Client: What surface of the target does this antibody cover?

Consultant: The site on ycf53, an uncharacterized protein from Cyanidium caldarium, is mostly loops with a few helical residues, and it mixes aromatic, aliphatic and charged side chains. All structures and outcomes here are computed, so the verdicts reflect predictions, not measured affinities.

Client: Here is the target: MNRIRFISLILNLDSCDSNIQEYSRLAYVHDLNKLMDENFVSLLLIILKLAKNSKRLQPTYHNVYLFNLLKSYALSEIDGYVLGHFSRGFVNTLMHYKNAQYETLESLLSANNFFEANKFTQQILLELAGEQSKQRNWMYFTDVHSINHQSVSDLNHLWELYSQGNFGFSIQKRIWISVNKNWKKFWKKIGWINSNSKWLKYPGEFMWAVNAPPGHLPLFNQLRGVYVLEFIFDYYL

And the starting Fv: VH: QVQLVQSGAEVKKPGASVKVSCETSGYTFTSYGISWVRQAPGHGLEWMGWISAYNGDTNYAQKLQGRVTMTTDTSTSTAYMELRSLRSDDTAVYYCARDEWFGSGYFDYWGQGTLVTVSS VL: DIQMTQSPSSVSASVGDRVTITCRASQGISSWLAWFQHKPGKAPKLLIYAASSLQSGVPSRFSGSGSGTDFTLTISSLQPEDFATYYCQQANSYPLTFGQGTRLEIK

Co-folded model of the target and the binder:
């Protein structure tokens, strides 16, 4: 990989690789450490700022990963100034999410803190479902009807982008459909029950890393029934 | 320069255990995972399981559950695979392979292989 | 478990030939598929990842295509060093699984 290809990937301009935009672009980024120096990092950050101002930049698996990588190399005053334009978070800034809690969620996801990101996601969903769900600390099945459609979509988008497409309700829905909506097969496939059909114990038996089974995160408490998750799959995604 | 160097060939009797080592160099060990793959004579490749060098999490192939243990030693950048209760059909070349940092399931660098022969 | 079925099981070909090997998954795996080259006495070598991405250092005569359940590895002009066994491998879900292999032999 050379520097021109890197710029094309970060700007999402490489249309000849459309079939590999998911994980394949991330594999190219794996070798980029030797391309990074202080001047190139500053150049890439300036390019990202300009592309943001033109409103043509959309978040992708590649540019989300690349932005996090660039942050680890940023050392200059110019870098600090440009990074300040993304202080709400890269995806939040580009997508203009309205819910301020999504800034916190993005910060947790960008730091690979999936455990805290999962806990915070559960709290966001309870708050979106209304005051009764928030006070009870769980969602009654009729409360799900109060959740804003765009809020679920935005929440899911953050999970997808920061997990290289491995996590999110949309990934869970895809898997659920693939097993003909069979909940027991679904739980096993996303890794929430073990080979003996027993629920994994929270938090220590769950995997808090991107290499967990597809659809493993975010978690949802199934002990109170599947209606809420099924409603999210059927009507919000 | 990324290298995975495995321990030497072993001959075991049925019922014994074997522990194969995979010493890594040329990259940040704790930023990657290690998969173990074997090939029995005349057969294709079979994935055995995976371990994260980041946090020690494992995922084992179901047919090997209860017989396999994978571990790491971060101080020596070495991964280990132990297979217990050996049977003759465990005769194979055993490979360690590096997975990418995000757990993609793509094995970009492989060890040279370790022949394990199980015979009475 | 996702079964990976390769076709054909062996191919006889001459240097300069175009060779195509196919791989079918028992269920959808999106683009999460790799191709490996394996020579006797050597470790497997990654050729293609994510269905169509060429691994660094692999000659451009190798290419991959497909998504969902049907995948293809193509060698556009066969070279003497390409005679080997080729495996596809899905990276969609655990357990990770390989095809049974396709042996490419000199005609």
């Amino acid at each position: 990989m050379n520097r021109i290809r890197f710029i094309s990937l970060i700007l999402n301009l490489d249309s000849c690789d459309s079939n590999i935009q998911e994980y394949s672009r991330l594999a190219y980024v794996h070798d980029l450490n030797k391309l990074m120096d202080e001047n190139f990092v500053s150049l890439l950050l300036i390019i990202l700022k300009l592309a943001k101002n033109s409103k043509r930049l959309q978040p992708t698996y590649h540019n989300v990963y690349l932005f996090n990588l660039l942050k680890s190399y940023a050392l200059s005053e110019i870098d600090g100034y440009v990074l300040g334009h993304f202080s709400r978070g890269f995806v939040n800034t580009l997508m203009h999410y309205k819910n301020a809690q999504y800034e916190t969620l993005e910060s947790l996801l960008s730091a690979n803190n999936f455990f805290e990101a999962n806990k915070f996601t559960q709290q966001i969903l309870l708050e979106l479902a209304g005051e009764q769900s928030k006070q009870r600390n769980w969602m009654y099945f009729t409360d799900v009807h109060s959740i804003n459609h765009q809020s679920v979509s935005d929440l899911n988008h953050l999970w997808e982008l920061y997990s290289q497409g491995n996590f999110g309700f949309s990934i869970q829905k895809r898997i659920w459909i693939s097993v003909n909506k069979n909940w027991k097969k679904f739980w096993k496939k996303i890794g929430w029950i073990n080979s003996n059909s027993k629920w994994l114990k929270y938090p220590g038996e769950f995997m808090w890393a991107v290499n967990a089974p597809p659809g493993h995160l975010p978690l949802f408490n199934q002990l109170r029934g599947v209606y809420v998750l099924e409603f999210i799959f059927d009507y919000y995604l | 320069q990324v290298q995975l160097v495995q321990s030497g060939a072993e001959v075991k009797k049925p019922g014994a255990s074997v522990k194969v080592s995979c010493e890594t160099s040329g990259y940040t060990f704790t930023s990657y995972g290690i998969s173990w793959v074997r090939q029995a004579p005349g057969h294709g490749l079979e994935w055995m399981g995976w371990i994260s060098a980041y946090n020690g999490d494992t995922n084992y192939a179901q047919k090997l559950q209860g017989r396999v243990t994978m571990t790491t030693d971060t101080s020596t950048s070495t991964a280990y695979m132990e297979l217990r209760s050996l049977r003759s059909d465990d005769t194979a070349v055993y490979y360690c392979a590096r997975d990418e940092w995000f757990g993609s399931g793509y094995f970009d660098y492989w060890g040279q292989g370790t022949l394990v022969t199980v015979s009475s | 478990d996702i079964q990976m079925t390769q076709s054909p099981s062996s191919v006889s070909a001459s240097v300069g030939d175009r060779v195509t090997i196919t791989c079918r998954a028992s269920q959808g795996i999106s683009s999460w598929l790799a191709w490996f080259q394996h020579k006797p006495g050597k470790a497997p070598k990654l050729l293609i990842y994510a269905a169509s991405s060429l691994q660094s250092g692999v000659p451009s005569r190798f290419s991959g295509s497909g998504s969902g359940t049907d995948f293809t590895l193509t060698i556009s002009s066969l070279q003497p060093e390409d005679f080997a066994t080729y495996y596809c491998q899905q990276a969609n879900s655990y357990p990770l699984t390989f095809g049974q292999g396709t042996r490419l032999e000199i005609k």

Numbering runs sequentially along each chain. What do heavy E100L and light S53W do?

Consultant: The variant ties with the start in the prediction. Neither settles into a reliable pose, so there are no contacts to compare. The start remains the incumbent, our best design so far.

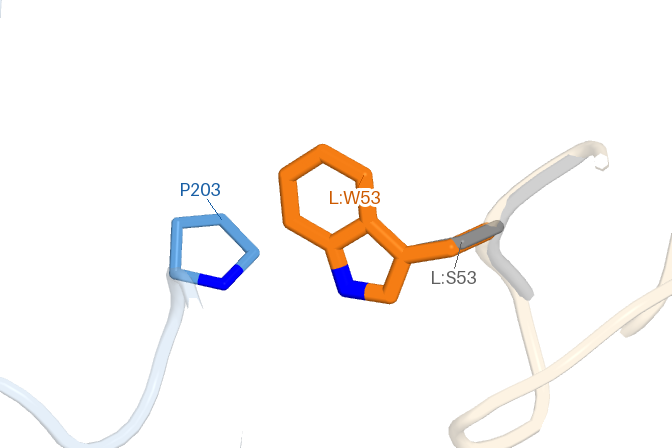
Light S53W near target Pro203, with the previous binder overlaid on the new pose, the old side chain gray, the new orange and the target blue. Throughout, dashed lines are the polar contacts of just the one model drawn; a bond that most other predictions lack is treated as absent in the text.

Client: What about heavy S104E and G105Y, in CDR-H3?

Consultant: This variant comes out far ahead in the prediction and becomes the incumbent. A credible pose appears, with heavy Glu104 forming a salt bridge to target Lys119, while heavy Tyr105 makes no lasting contact. The charge pair plausibly anchors the loop, though neither mutation is tested alone.

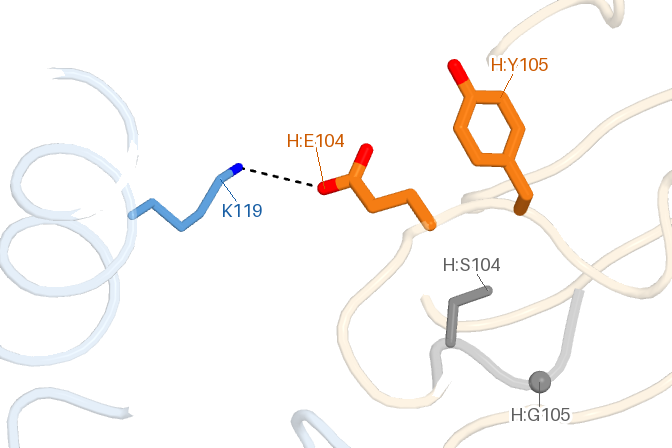
Heavy S104E and G105Y with target Lys119, previous binder overlaid.

Client: And heavy Y106D with light S93R?

Consultant: They come out far behind. In the incumbent, heavy Tyr106 has no regular partner and light Ser93, in CDR-L3, rests against target Glu205. The variant has no dependable pose, leaving the cause unclear.

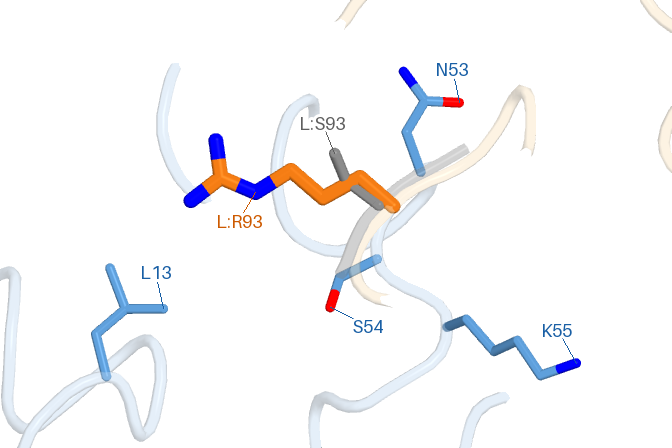
Light S93R with target Leu13, Asn53, Ser54 and Lys55, previous binder overlaid.

Client: How do heavy F102D and light S93D fare?

Consultant: Far behind in the prediction, with the placement again uncertain. Heavy Phe102 nestles among target Tyr202, Leu219, Phe220 and Asn221, a largely hydrophobic pocket that probably disfavors a carboxylate. Light Asp93 might also repel target Glu205.

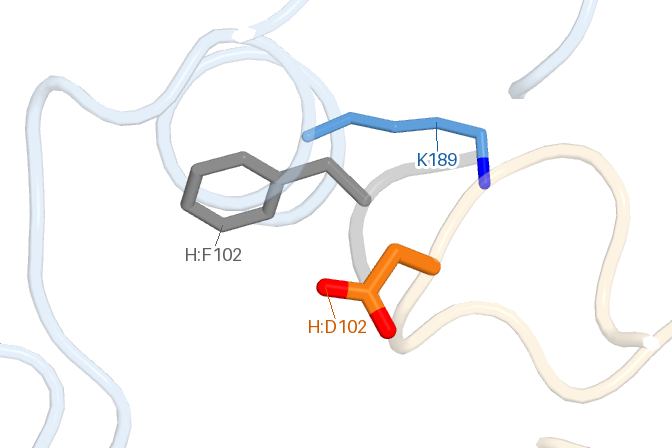
Heavy F102D with target Lys189, previous binder overlaid.

Client: Suppose heavy Y106D comes with heavy G103H?

Consultant: That pair comes out far ahead and is carried forward. Neither position had a steady contact before. Now heavy Asp106 forms a salt bridge with target Lys201, and heavy His103 grazes target Asn137, Tyr202 and Pro203. The added charge pair seems the likelier contributor.

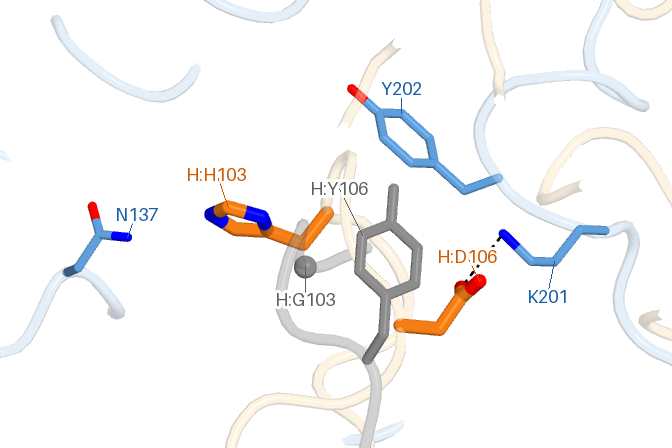
Heavy G103H and Y106D with target Asn137, Lys201 and Tyr202.

Client: What of heavy H103G, E104D and D106Y?

Consultant: The prediction puts them far behind, without a trustworthy pose. Tyrosine removes the charge that pairs with target Lys201, and the shorter aspartate may struggle to reach target Lys119. Both salt bridges could suffer at once.

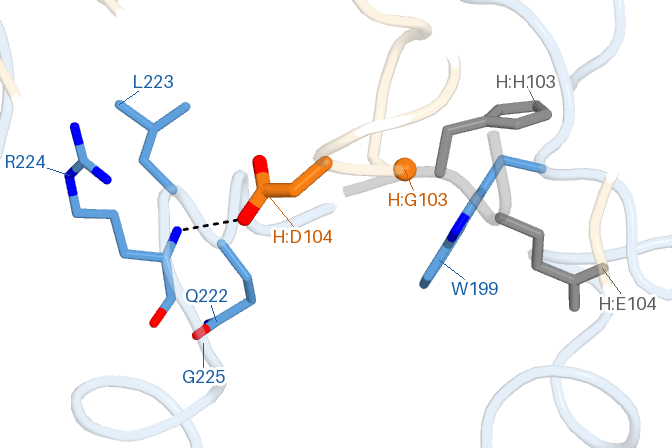
Heavy E104D and H103G with target Trp199, Gln222, Leu223 and Arg224, previous binder overlaid.

Client: And light A91D with light L96A, in CDR-L3?

Consultant: This variant comes out behind. Light residue 91 keeps its backbone hydrogen bond to target Lys201, but light Ala96 loses the leucine's packing against that lysine. The added acid gains no salt bridge, so perhaps nothing offsets the loss.

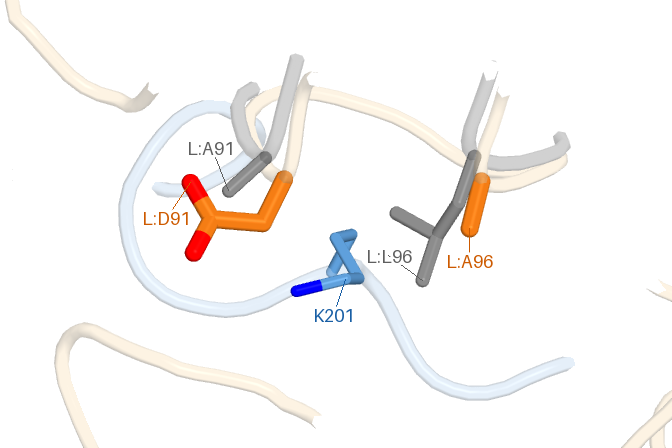
Light A91D and L96A with target Lys201.

Client: What happens with heavy N55F, H103G and Y105S?

Consultant: They come out slightly ahead, giving a new incumbent. In CDR-H2, heavy Asn55 had no stable partner, whereas the phenylalanine lies against target Trp187 and Leu223, a nonpolar patch suited to a ring. Heavy Gly103 only brushes target Tyr202, and heavy residue 105 stays disengaged. The new packing may explain the gain, and the histidine and tyrosine appear dispensable.

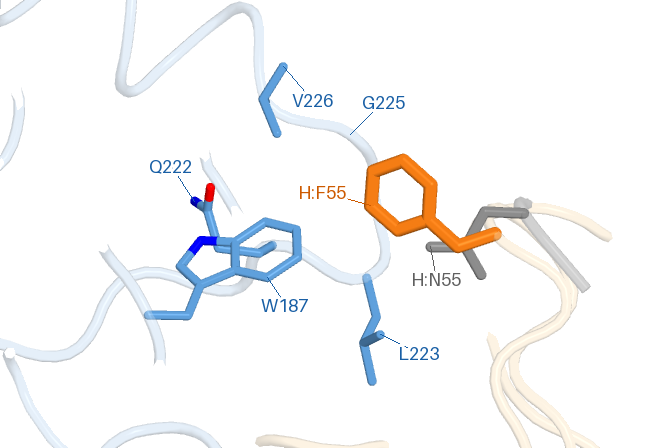
Heavy N55F with target Trp187, Gln222, Leu223, Gly225 and Val226.

Client: How about heavy G103S with light A91Y and S93R?

Consultant: About level, so the incumbent stays. Light Tyr91 trades the backbone hydrogen bond to target Lys201 for packing against target Pro203. Light Arg93 adds a salt bridge to target Glu205, but heavy Asp106 loses its own to target Lys201. Gains and losses may cancel.

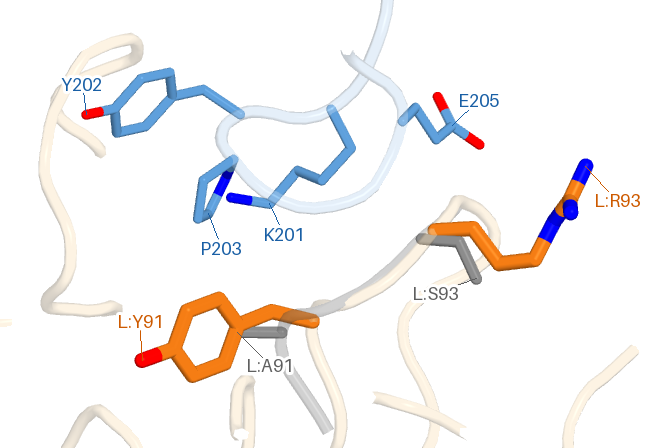
Light A91Y and S93R with target Lys201, Tyr202, Pro203 and Glu205.

Client: And heavy G103D with light S93R?

Consultant: That variant comes out far behind, with no convincing pose. Heavy Gly103 sits near target Tyr202, and since serine there is tolerated alongside the same arginine, suspicion falls on the aspartate's charge or size.

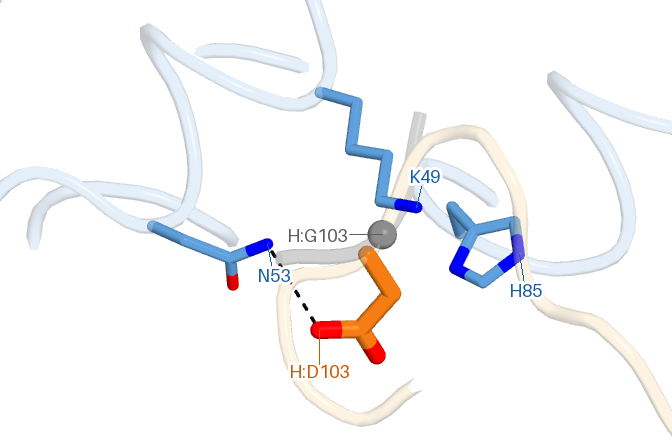
Heavy G103D with target Lys49, Asn53 and His85, previous binder overlaid.

Client: What if light S93R accompanies heavy S105P?

Consultant: The pair falls behind in the prediction. Light Arg93 meets target Glu205 as serine does, without a salt bridge. Heavy residue 105 still has no partner, but heavy Phe102 loses target Tyr202 and Leu219 while gaining target Trp192. Proline's rigid backbone may reshape the loop.

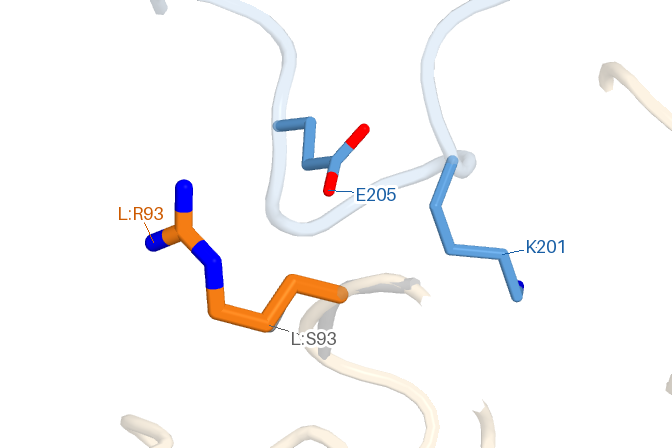
Light S93R with target Lys201 and Glu205.

Client: What about heavy F102L with light A91Y and S93K?

Consultant: Slightly ahead in the prediction, and this becomes the incumbent. Heavy Leu102 keeps target Tyr202, Leu219 and Asn221, gives up target Gln122, and adds target Phe206 and Phe220, so a branched side chain seems to suit the pocket. Light Tyr91 again exchanges its backbone bond for target Pro203, and light Lys93 stays against target Glu205. No single mutation can take the credit.

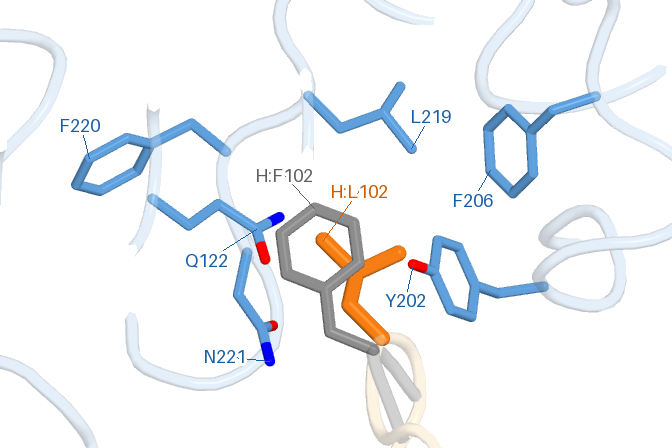
Heavy F102L with target Gln122, Tyr202, Phe206, Leu219, Phe220 and Asn221.

Client: And heavy S52I with light A50S and K93R?

Consultant: They come out roughly even and are not kept. Heavy Ile52 adds target Trp199 to the serine's contact with target Leu223, but heavy Tyr54 and Phe55 both lose that leucine, suggesting an even trade. Light residue 50 remains unengaged, and light Arg93 still meets target Glu205.

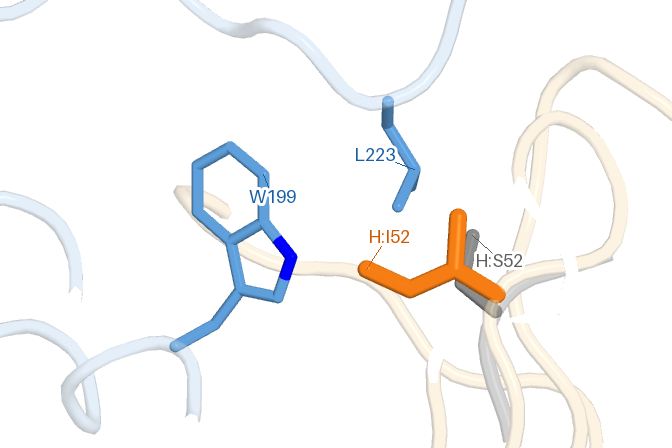
Heavy S52I with target Trp199 and Leu223.

Client: How do heavy D57L and light W32L compare?

Consultant: They land far behind in the prediction. Heavy Leu57 lies against target Trp187 and Trp199 but cannot make the aspartate's hydrogen bond to the latter. In CDR-L1, light Leu32 keeps target Pro203 but loses the tryptophan's contact with target Phe115. Either loss could matter, as could shifted packing elsewhere in CDR-H2.

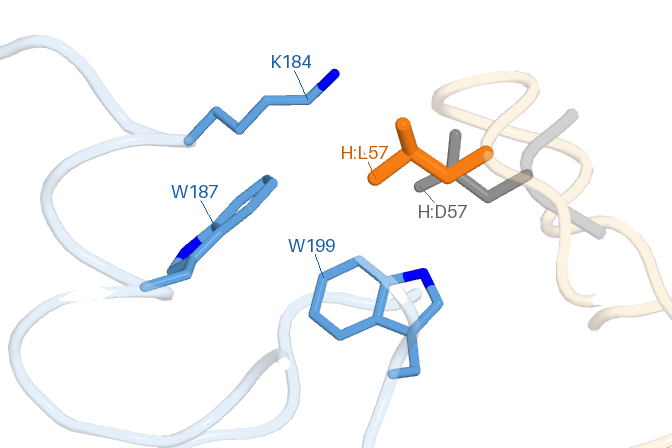
Heavy D57L with target Lys184, Trp187 and Trp199.

Client: What do heavy G103S and S105N do with light A50S?

Consultant: The prediction is about level, and the incumbent holds. Heavy Ser103 skims target Lys201 as well as Tyr202, while the other two positions still lack steady contacts. These mild changes probably lie too far toward the margin to count.

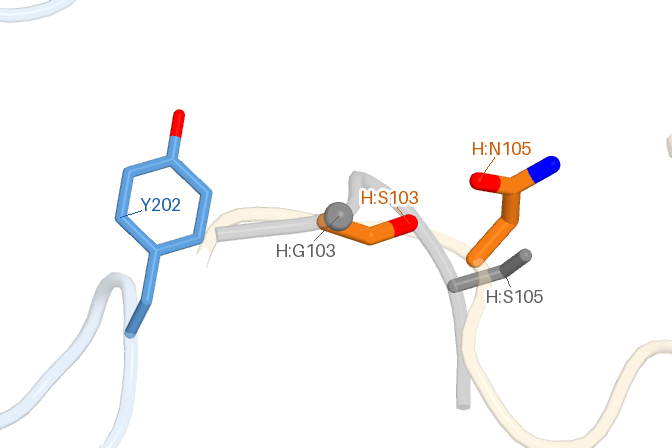
Heavy G103S and S105N with target Tyr202.

Client: And heavy T30L, in CDR-H1?

Consultant: Essentially a tie, so threonine stays. Either side chain only grazes target Leu223, presumably leaving little for the extra hydrophobic surface to cover.

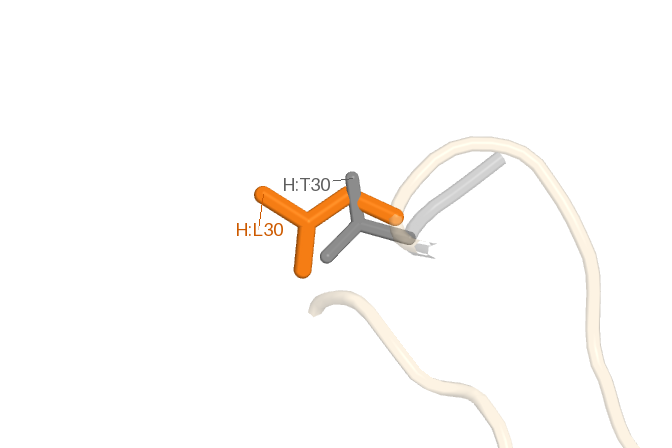
Heavy T30L, with no target residue close enough to draw.

Client: Which design is best overall?

Consultant: The one carrying heavy N55F, F102L, S104E, G105S and Y106D with light A91Y and S93K. It comes out far ahead of the start, with a confidently predicted interface.

Its sequence is: VH: QVQLVQSGAEVKKPGASVKVSCETSGYTFTSYGISWVRQAPGHGLEWMGWISAYFGDTNYAQKLQGRVTMTTDTSTSTAYMELRSLRSDDTAVYYCARDEWLGESDFDYWGQGTLVTVSS VL: DIQMTQSPSSVSASVGDRVTITCRASQGISSWLAWFQHKPGKAPKLLIYAASSLQSGVPSRFSGSGSGTDFTLTISSLQPEDFATYYCQQYNKYPLTFGQGTRLEIK

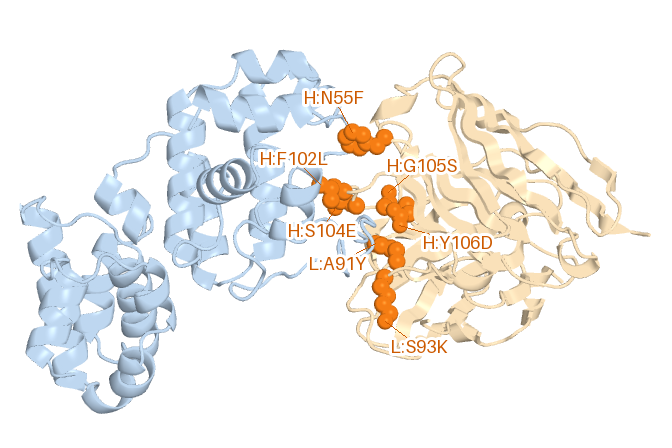
The final complex, target pale blue and binder pale orange, with side chains that differ from the start as orange spheres.

Client: So what does this target want from a binder?

Consultant: The predictions favor a CDR-H3 with acids flanking a hydrophobic center. Heavy Glu100, Glu104 and Asp106 pair with target Arg224, Lys119 and Lys201, respectively. Heavy Trp101 lies among target Trp192, Trp199 and Phe206, and leucine or phenylalanine at heavy 102 fills the pocket by target Tyr202 and Leu219.

Around that core, they favor aromatic rings at heavy 55, against target Trp187 and Leu223, and at light 32, against target Phe115 and Pro203. They also favor keeping heavy Asp57 hydrogen-bonded to target Trp199, and light Leu96 against target Lys201.

They argue against acids at heavy 102 or 103, proline at heavy 105, and disturbing the salt bridges to both target lysines together. Because those mutations come in combinations, each warning remains an inference.